The target was a DSBA-like thioredoxin domain-containing protein from Alteromonadales.

Target sequence: MHQLVKLSLAVVAGFTLAACSEQTTEQSSASVTQAPVVATEAPAAETPAPAVDEHAGHNHDAKPEATAASEATKNDPFQQDVHYRVLETALPVAANHVHEFFWYGCPACKATEPLMQSLKADEKLKVEVNPSLLNEKWVFDAVIYQAFKHFGKLDTLHPLYFEARQSGSIKDQAGFEQFLSDNGIKPDEFNAFAQSDELKASLDASFEVERQLQSTGVPTLVVGGKYVLLNRGFDSTEQMHQAIGWLSEKK

Starting nanobody, numbered sequentially: EVQLAESGGGLVEPGGSLRLSCAASGRSFSYLDFGWGRQAPGKQRELVATIFPFDITRYVDSVKGRFTISRDNAKNTVYLQMNSLKPEDTAVYYCNANDVFGPPDAPPSWGQGTQVTVSS

Predicted complex (target, then binder):
């Protein structure tokens, strides 16, 4: 078995940085007590996410038995509960549909961007990117994502805003308005879009997809509306891309 | 740093209404998130409602349709209109603020709280 360590560190940094979730106990409880957890613990990643009593993902020691019988063959390149988990209720989308949930303030989400670029270039896949709304503090960053999309600026501004958000280079309203102006978005037009029914509908749509897929943190990748990648099971983004391709063709 | 002061709490009968105010000072308000949390005796504080820049709002399910959060940026004030109040709404209500440009892990600023008691 290979370097879970590299992907586990990235995934665990991202998933322990899924301490990126809101401070409200209710959502923390949902991600910690009732949901989360990954069977594979990570040594240096240390804390399987906020896992409480999920035991390898919520006391999931009991779960592996149910999956081993129905799914895995000994020769599959990727294994359930190591590289992916299966949602109990799948969203009815095409098998090659890939959902990402992200937050601009999440370092692991930024580290996932090379993978997202390779997935978007893969003509066999249909990629949908969704700004996560699991934490109330992420809502304005989701507005920004939708504005970049609305103004046709995602290709240039998505990476630039990841950097600006995480470096803290934008410190106030004037700095944000300068960032917009430097990149071809007039602050007045941003403000008009941010107040529009179109924005509200876009946020509601992303939140509804996130609810239906029962995402509990970021970054999260879902294949075919039912296979959630377990990022710590991978050694590289190339391996993750291979797993996504394999899952997209799996029954 | 944002300083917050809640007011408007009090005693009200079930089915009644109450309007809380949160005066904020110290920073530009256009790009602050504001929220109301509440804490009943012996319980953990829970989020109730949040208002984001451009008046985007979110509510927890237990108050949807009964509570309305609003802001007046000219007065640097956030409001929580509470209608159809129930005994389980009894709590100390706290206003909070978060700078949308602040560090990703920065804790929000909280006020000192105002008591709301719903009792027949």
């Amino acid at each position: 078995m290979h370097q879970l360590v590299k992907l586990s560190l990235a995934v665990v940094a991202g998933f322990t940085l899924a301490a990126c979730s809101e401070q409200t106990t209710e959502q923390s409880s949902a991600s910690v007590t009732q949901a989360p957890v990954v069977a594979t613990e990570a040594p240096a990643a240390e804390t399987p996410a906020p896992a409480v009593d999920e035991h390898a993902g919520h006391n999931h020691d009991a779960k592996p038995e149910a999956t081993a019988a129905s799914e895995a063959t000994k020769n599959d390149p990727f294994q359930q509960d190591v590289h992916y988990r299966v949602l109990e209720t799948a969203l009815p989308v095409a098998a090659n549909h890939v959902h990402e949930f992200f937050w601009y303030g999440c370092p692991a989400c930024k580290a996932t961007e090379p993978l997202m670029q390779s997935l978007k270039a893969d003509e066999k896949l249909k990629v949908e990117v969704n700004p996560s709304l699991l934490n109330e503090k992420w809502v304005f960053d989701a507005v920004i994502y939708q504005a970049f999309k609305h103004f046709g600026k995602l290709d240039t501004l998505h990476p630039l805003y990841f950097e600006a958000r995480q470096s803290g280079s934008i410190k106030d309203q004037a700095g944000f308005e300068q960032f917009l102006s430097d990149n071809g978005i007039k602050p007045d037009e941003f403000n008009a879009f941010a107040q529009s029914d179109e924005l509200k509908a876009s946020l509601d749509a992303s939140f509804e997809v996130e609810r239906q897929l029962q995402s509990t943190g970021v970054p999260t990748l879902v294949v075919g509306g039912k296979y959630v990648l377990l990022n710590r099971g991978f050694d590289s983004t190339e391996q993750m891309h291979q797993a996504i391709g394999w899952l997209s063709e799996k029954k | 740093e944002v300083q917050l002061a809640e007011s408007g709490g009090g005693l009200v009968e079930p089915g009644g209404s109450l309007r809380l105010s949160c005066a904020a000072s110290g920073r530009s308000f256009s790009y602050l998130d504001f929220g109301w949390g509440r804490q009943a005796p012996g319980k953990q504080r829970e989020l109730v409602a949040t208002i984001f820049p451009f008046d985007i709002t979110r509510y927890v399910d237990s108050v949807k349709g009964r509570f309305t959060i609003s802001r007046d940026n000219a007065k640097n004030t956030v409001y929580l209109q509470m209608n159809s109040l129930k005994p389980e709404d009894t709590a100390v209500y706290y206003c909070n603020a978060n700078d949308v440009f602040g560090p990703p892990d920065a804790p929000p600023s909280w006020g000192q709280g105002t008591q709301v008691t719903v009792s027949s």

All structures and binding effects described here were computed rather than measured.

The first variant combined F54N, G102D and P108Q. In the binder's CDR2, F54 lay against target F140, F190, N191, A194 and Q195. In CDR3, the G102 backbone hydrogen-bonded to target R165, while P108 made no lasting contact. These mutations appeared to leave predicted affinity much lower, and were dropped. N54 reached only target V143 and A194, and D102 lost the hydrogen bond. Stripping a ring from a largely nonpolar patch was one plausible cost.

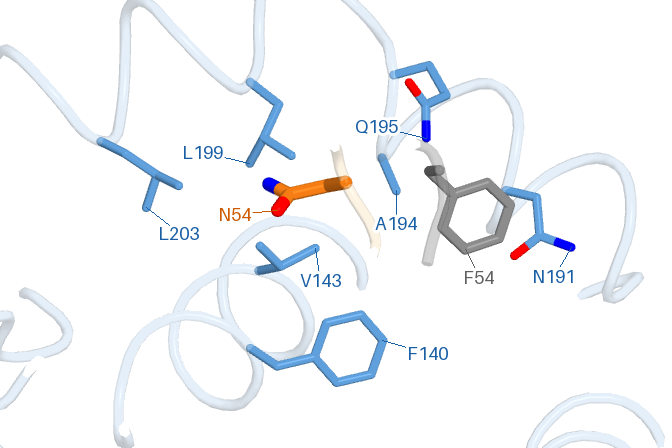
F54N near target F140, A194 and Q195, with the old side chain gray, the new one orange and target residues blue. Here and below, any dashes link polar atoms that lie close in one sampled model; a bond that most other predictions lack is treated as absent in the text.

Next came F52G, N98H and G102A. Binder F52 touched target E136 and V139, N98 met target K137, and G102 bonded to R165. Grafting these onto the starting nanobody improved its modelled grip, giving a new working design. G52 made no stable contact, H98 and A102 kept their predecessors' interactions, and binder T50 now reached target E136. Removing a bulky ring may have let the binder settle differently, though no mutation was tested alone.

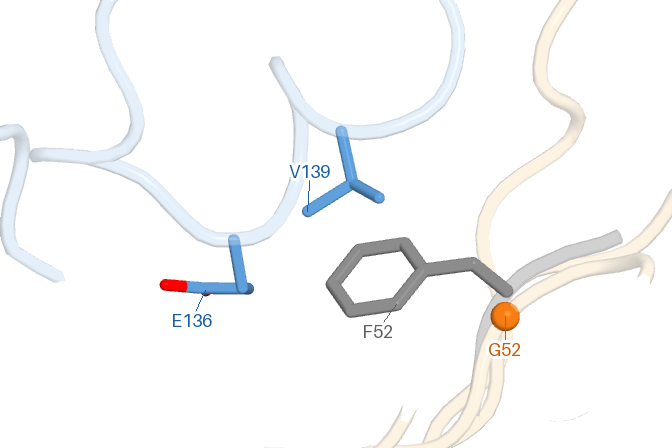
F52G beside target E136 and V139.

F54I, F101P and P104L followed. Binder F54 covered the patch around target A194, F101 nestled among target F140, I170, K171, D172, Q173 and F176, and P104 met target W103, G105 and R165. The mutations rendered the binder far less potent in the prediction. No reliable binding arrangement emerged, perhaps because both aromatic rings had gone at once.

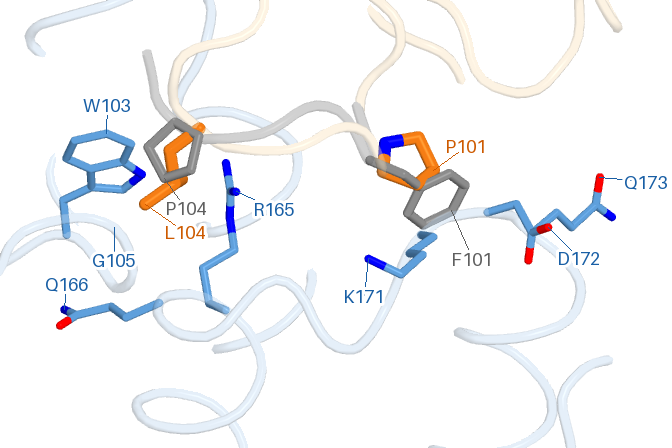
F101P and P104L overlaid on the working design's pose, near target W103, R165 and Q173.

Another variant paired R58L with H98E. Binder R58 hydrogen-bonded to the backbone of target L133 and lay along L133 and F207, while H98 touched target K137. Affinity seemed lower in the model. E98 formed a salt bridge with K137, but L58 contacted only target E136. The new charge pair may not have repaid the loss of arginine's reach and hydrogen bond.

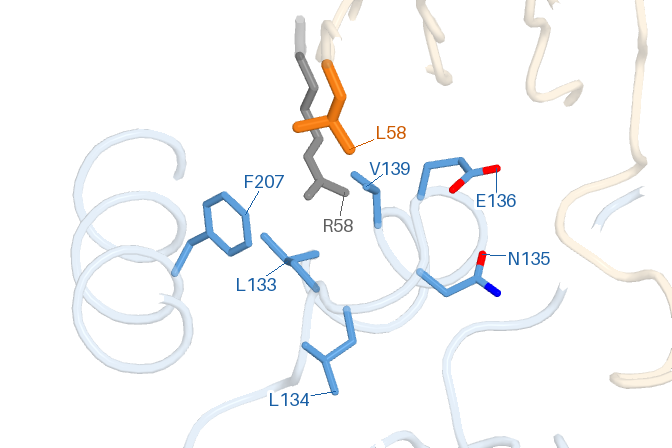
R58L near target L133, E136 and F207.

R58N and P104R altered the binder's contacts with target L133 and F207, and with target W103, G105 and R165, respectively. Adding them to the working design greatly loosened its predicted grip. The complex could not be modelled with confidence. Asparagine may have been too short, and a new arginine near target R165 could have been repelled.

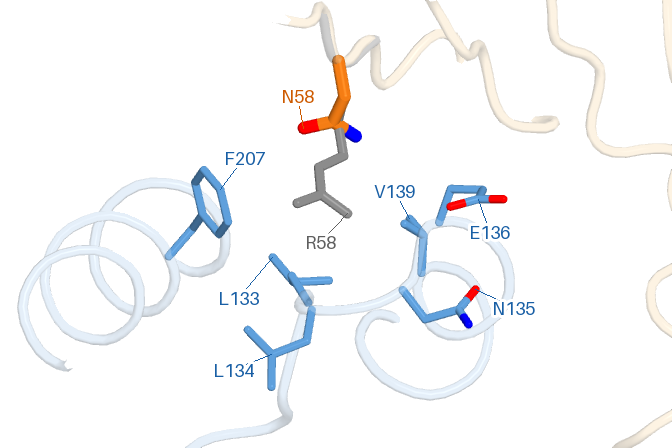
R58N overlaid on the working design's pose, near target L133 and F207.

R58N was then paired with F54S, replacing both the arginine at target L133 and the ring against target F140 and F190. This made the binder far less potent, as computed. S54 hydrogen-bonded to the backbone of target A194, N58 only grazed E136, and binder F101 lost target K171 and Q173. One polar bond was probably a poor exchange for so much buried surface.

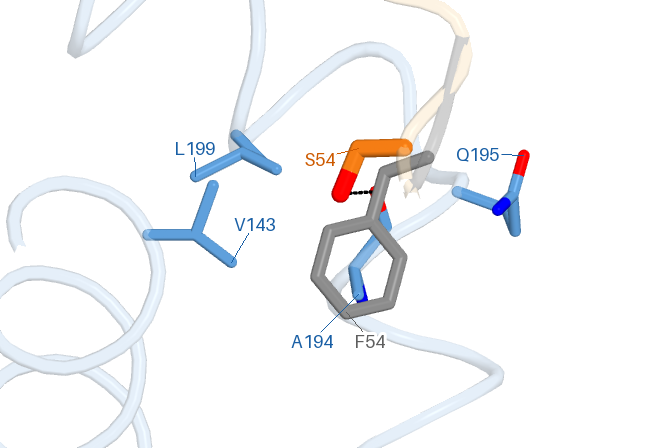
F54S near target A194 and Q195, with the earlier binder overlaid on the variant's pose.

T50V and F101Y were chemically modest changes, to the binder residues facing target E136 and the pocket between target F140 and F176. They appeared to leave expected affinity much lower. The binder shifted, yet both residues kept the same partners, so the contacts did not explain the result. Burying tyrosine's hydroxyl, or removing threonine's beside a glutamate, might have been costly.

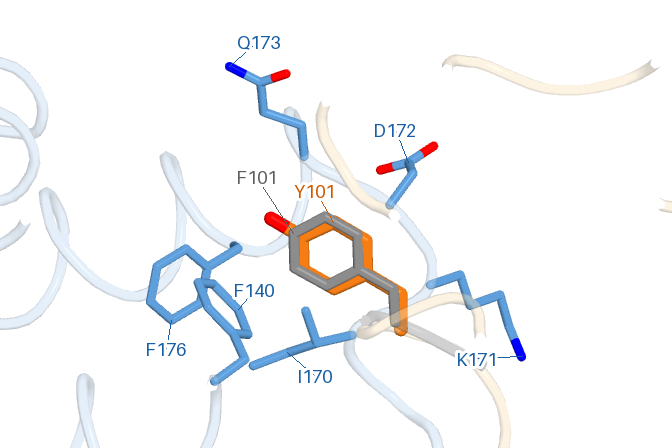
F101Y among target F140, I170, Q173 and F176.

The next variant carried I56F, R58Q and P104I. Binder I56 touched target V139, R58 bonded to target L133, and P104 met target W103, G105 and R165. Grafting them on left the modelled grip about the same, and the working design stood. F56 added target L133 and L203, Q58 made only glancing contacts, and I104 traded R165 for Q166. Binder A102 also lost its bond to R165. Gains at position 56 may have offset the losses.

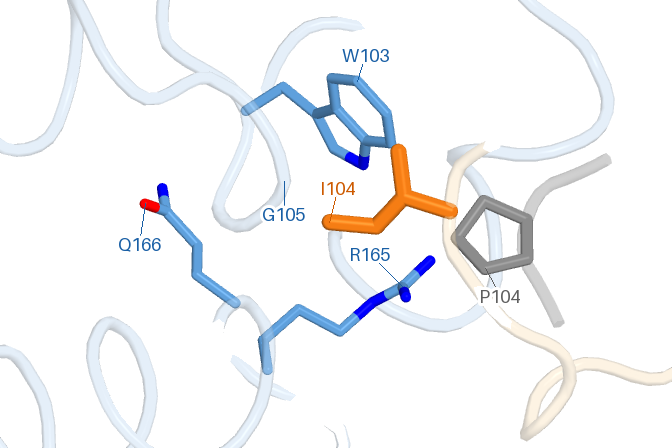
P104I near target W103, G105, R165 and Q166.

F54S returned with P108K, changing the binder's ring at target F140 and F190 and a proline with no stable partner. The pair rendered the binder less potent in the prediction. S54 again bonded to the backbone of target A194, while K108 formed a salt bridge with target E136 and touched K137. These polar gains apparently could not replace the phenylalanine.

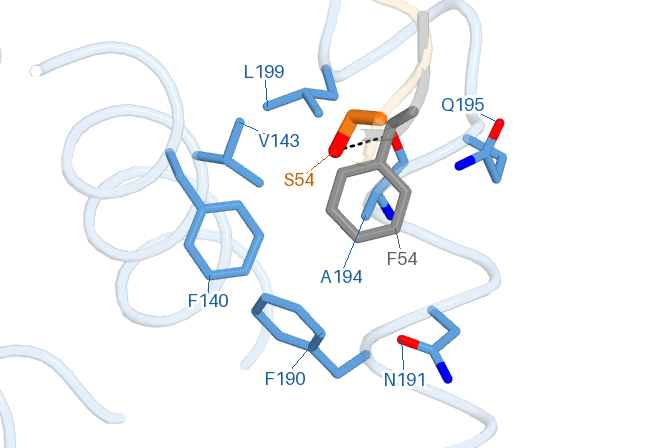
F54S near target F140, F190 and A194.

Y31F and I56Y came next. Y31, in the binder's CDR1, rested against target F140 and Q173, and I56 against target V139. Predicted affinity came out higher, and this became the working design. F31 kept the same partners, whereas Y56 extended to target K200, L203 and D204 and hydrogen-bonded to D204. Tyrosine likely suited this mixed surface, offering a ring to the leucine and a hydroxyl to the aspartate, although Y31F may have contributed.

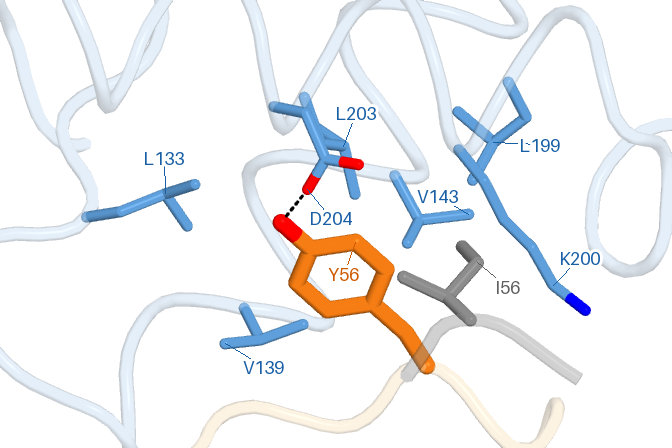
I56Y near target V139, K200, L203 and D204.

T50K, F54L and F101N replaced the binder's threonine at target E136 and its two phenylalanines flanking target F140. Introducing them sharply weakened the computed grip. No dependable pose was found. As before, losing both rings may have left too little nonpolar surface to seat the binder.

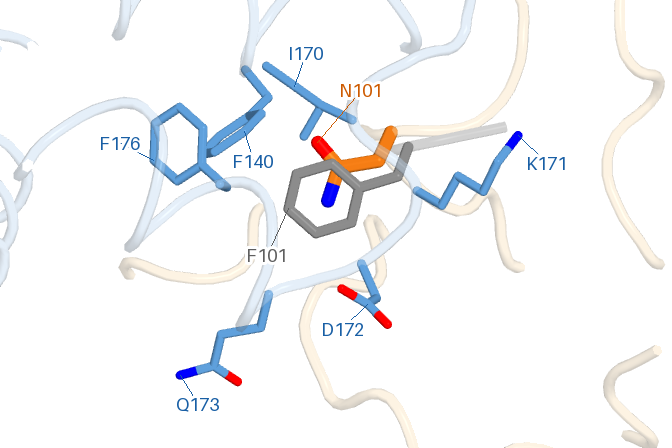
F101N overlaid on the working design's pose, near target F140, Q173 and F176.

H98Y, F101V and P104F changed CDR3 residues that touched, in turn, target K137, the pocket between target F140 and F176, and target W103 and G105. They made the binder far less potent by prediction. Y98 still met K137 and F104 kept only W103, while binder A106 lost its backbone bond to K137. V101 gained a backbone bond to target R165 but retained only F140 and I170 in the pocket, suggesting that valine was too small to fill it.

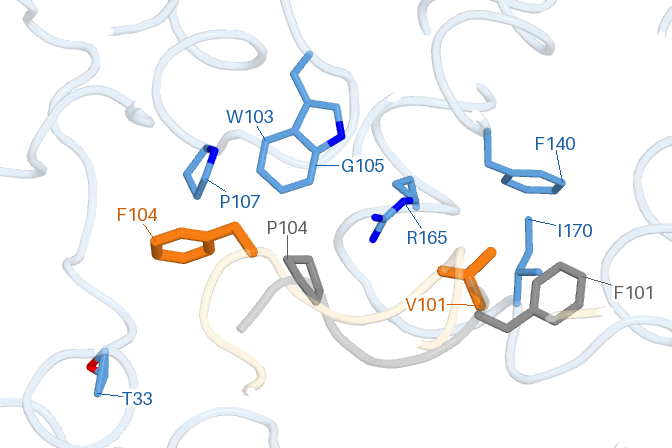
F101V and P104F near target W103, F140, R165 and I170.

F31L and F54L exchanged two binder rings for leucines. F31 had touched target F140 and Q173, and F54 the patch around target A194. Modelled affinity appeared much lower. L31 kept its partners and added target D172, but L54 lost target F190, N191 and Q195 while gaining V143, and binder Y56 parted from target D204. Being hydrophobic was apparently not enough at position 54.

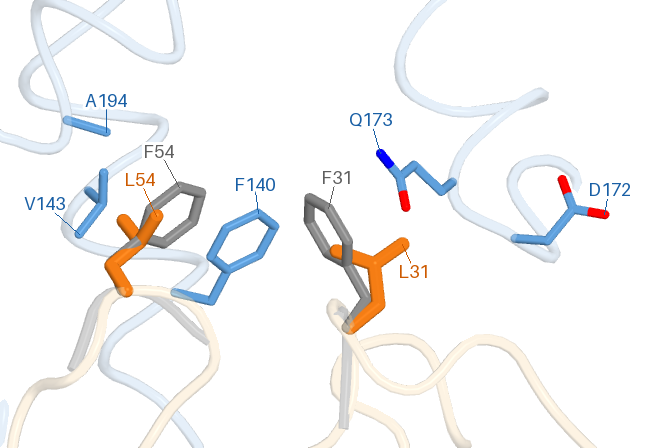
F31L and F54L near target F140, Q173 and A194, with the earlier binder overlaid on the variant's pose.

F31S was combined with P53V. Binder F31 lay against target F140 and Q173, while P53 only brushed F140. Grafting the pair onto the working design improved its predicted grip, and both were kept. S31 made no persistent contact, but V53 sat against F140. In the shifted pose, binder F54 traded target N191 for V143, and P104 regained target R165. Valine may have taken over the covering of F140, making the ring at position 31 dispensable.

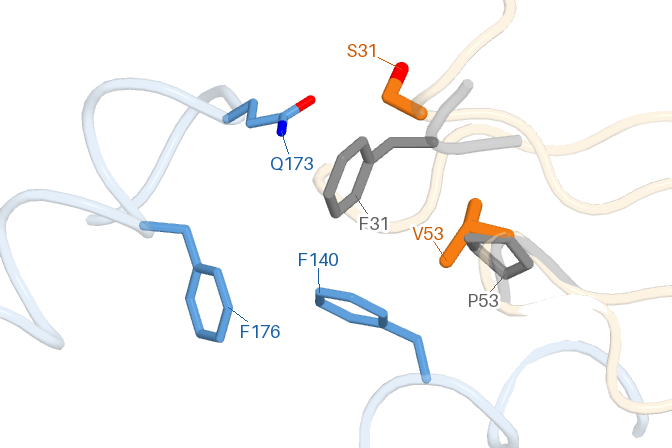
F31S and P53V near target F140, Q173 and F176.

That variant was the best overall, carrying Y31S, F52G, P53V, I56Y, N98H and G102A. It had a confidently modelled interface and was predicted to bind far better than the starting nanobody.

Final sequence: EVQLAESGGGLVEPGGSLRLSCAASGRSFSSLDFGWGRQAPGKQRELVATIGVFDYTRYVDSVKGRFTISRDNAKNTVYLQMNSLKPEDTAVYYCNAHDVFAPPDAPPSWGQGTQVTVSS

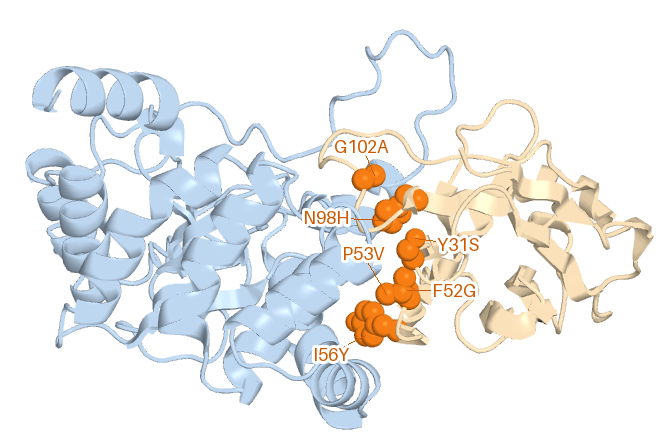
The final complex, with the target pale blue, the binder pale orange and side chains differing from the start as orange spheres.

For this target, the predictions favored surrounding its F140 with nonpolar binder side chains: phenylalanines at 54 and 101, supported by valines at 53 and 100. Every variant that replaced either phenylalanine fared worse, even with leucine or tyrosine, though always alongside other mutations. Around that core, they favored tyrosine at 56 reaching target L203 and D204, arginine at 58 bonding to target L133, threonine at 50 beside target E136, histidine at 98 against target K137, and proline at 104 against target W103. Binder A102 and A106 supplied backbone bonds to target R165 and K137, and small residues sufficed at 31 and 52. The predictions argued against giving up the core rings, or the contacts of R58, in exchange for isolated hydrogen bonds or salt bridges.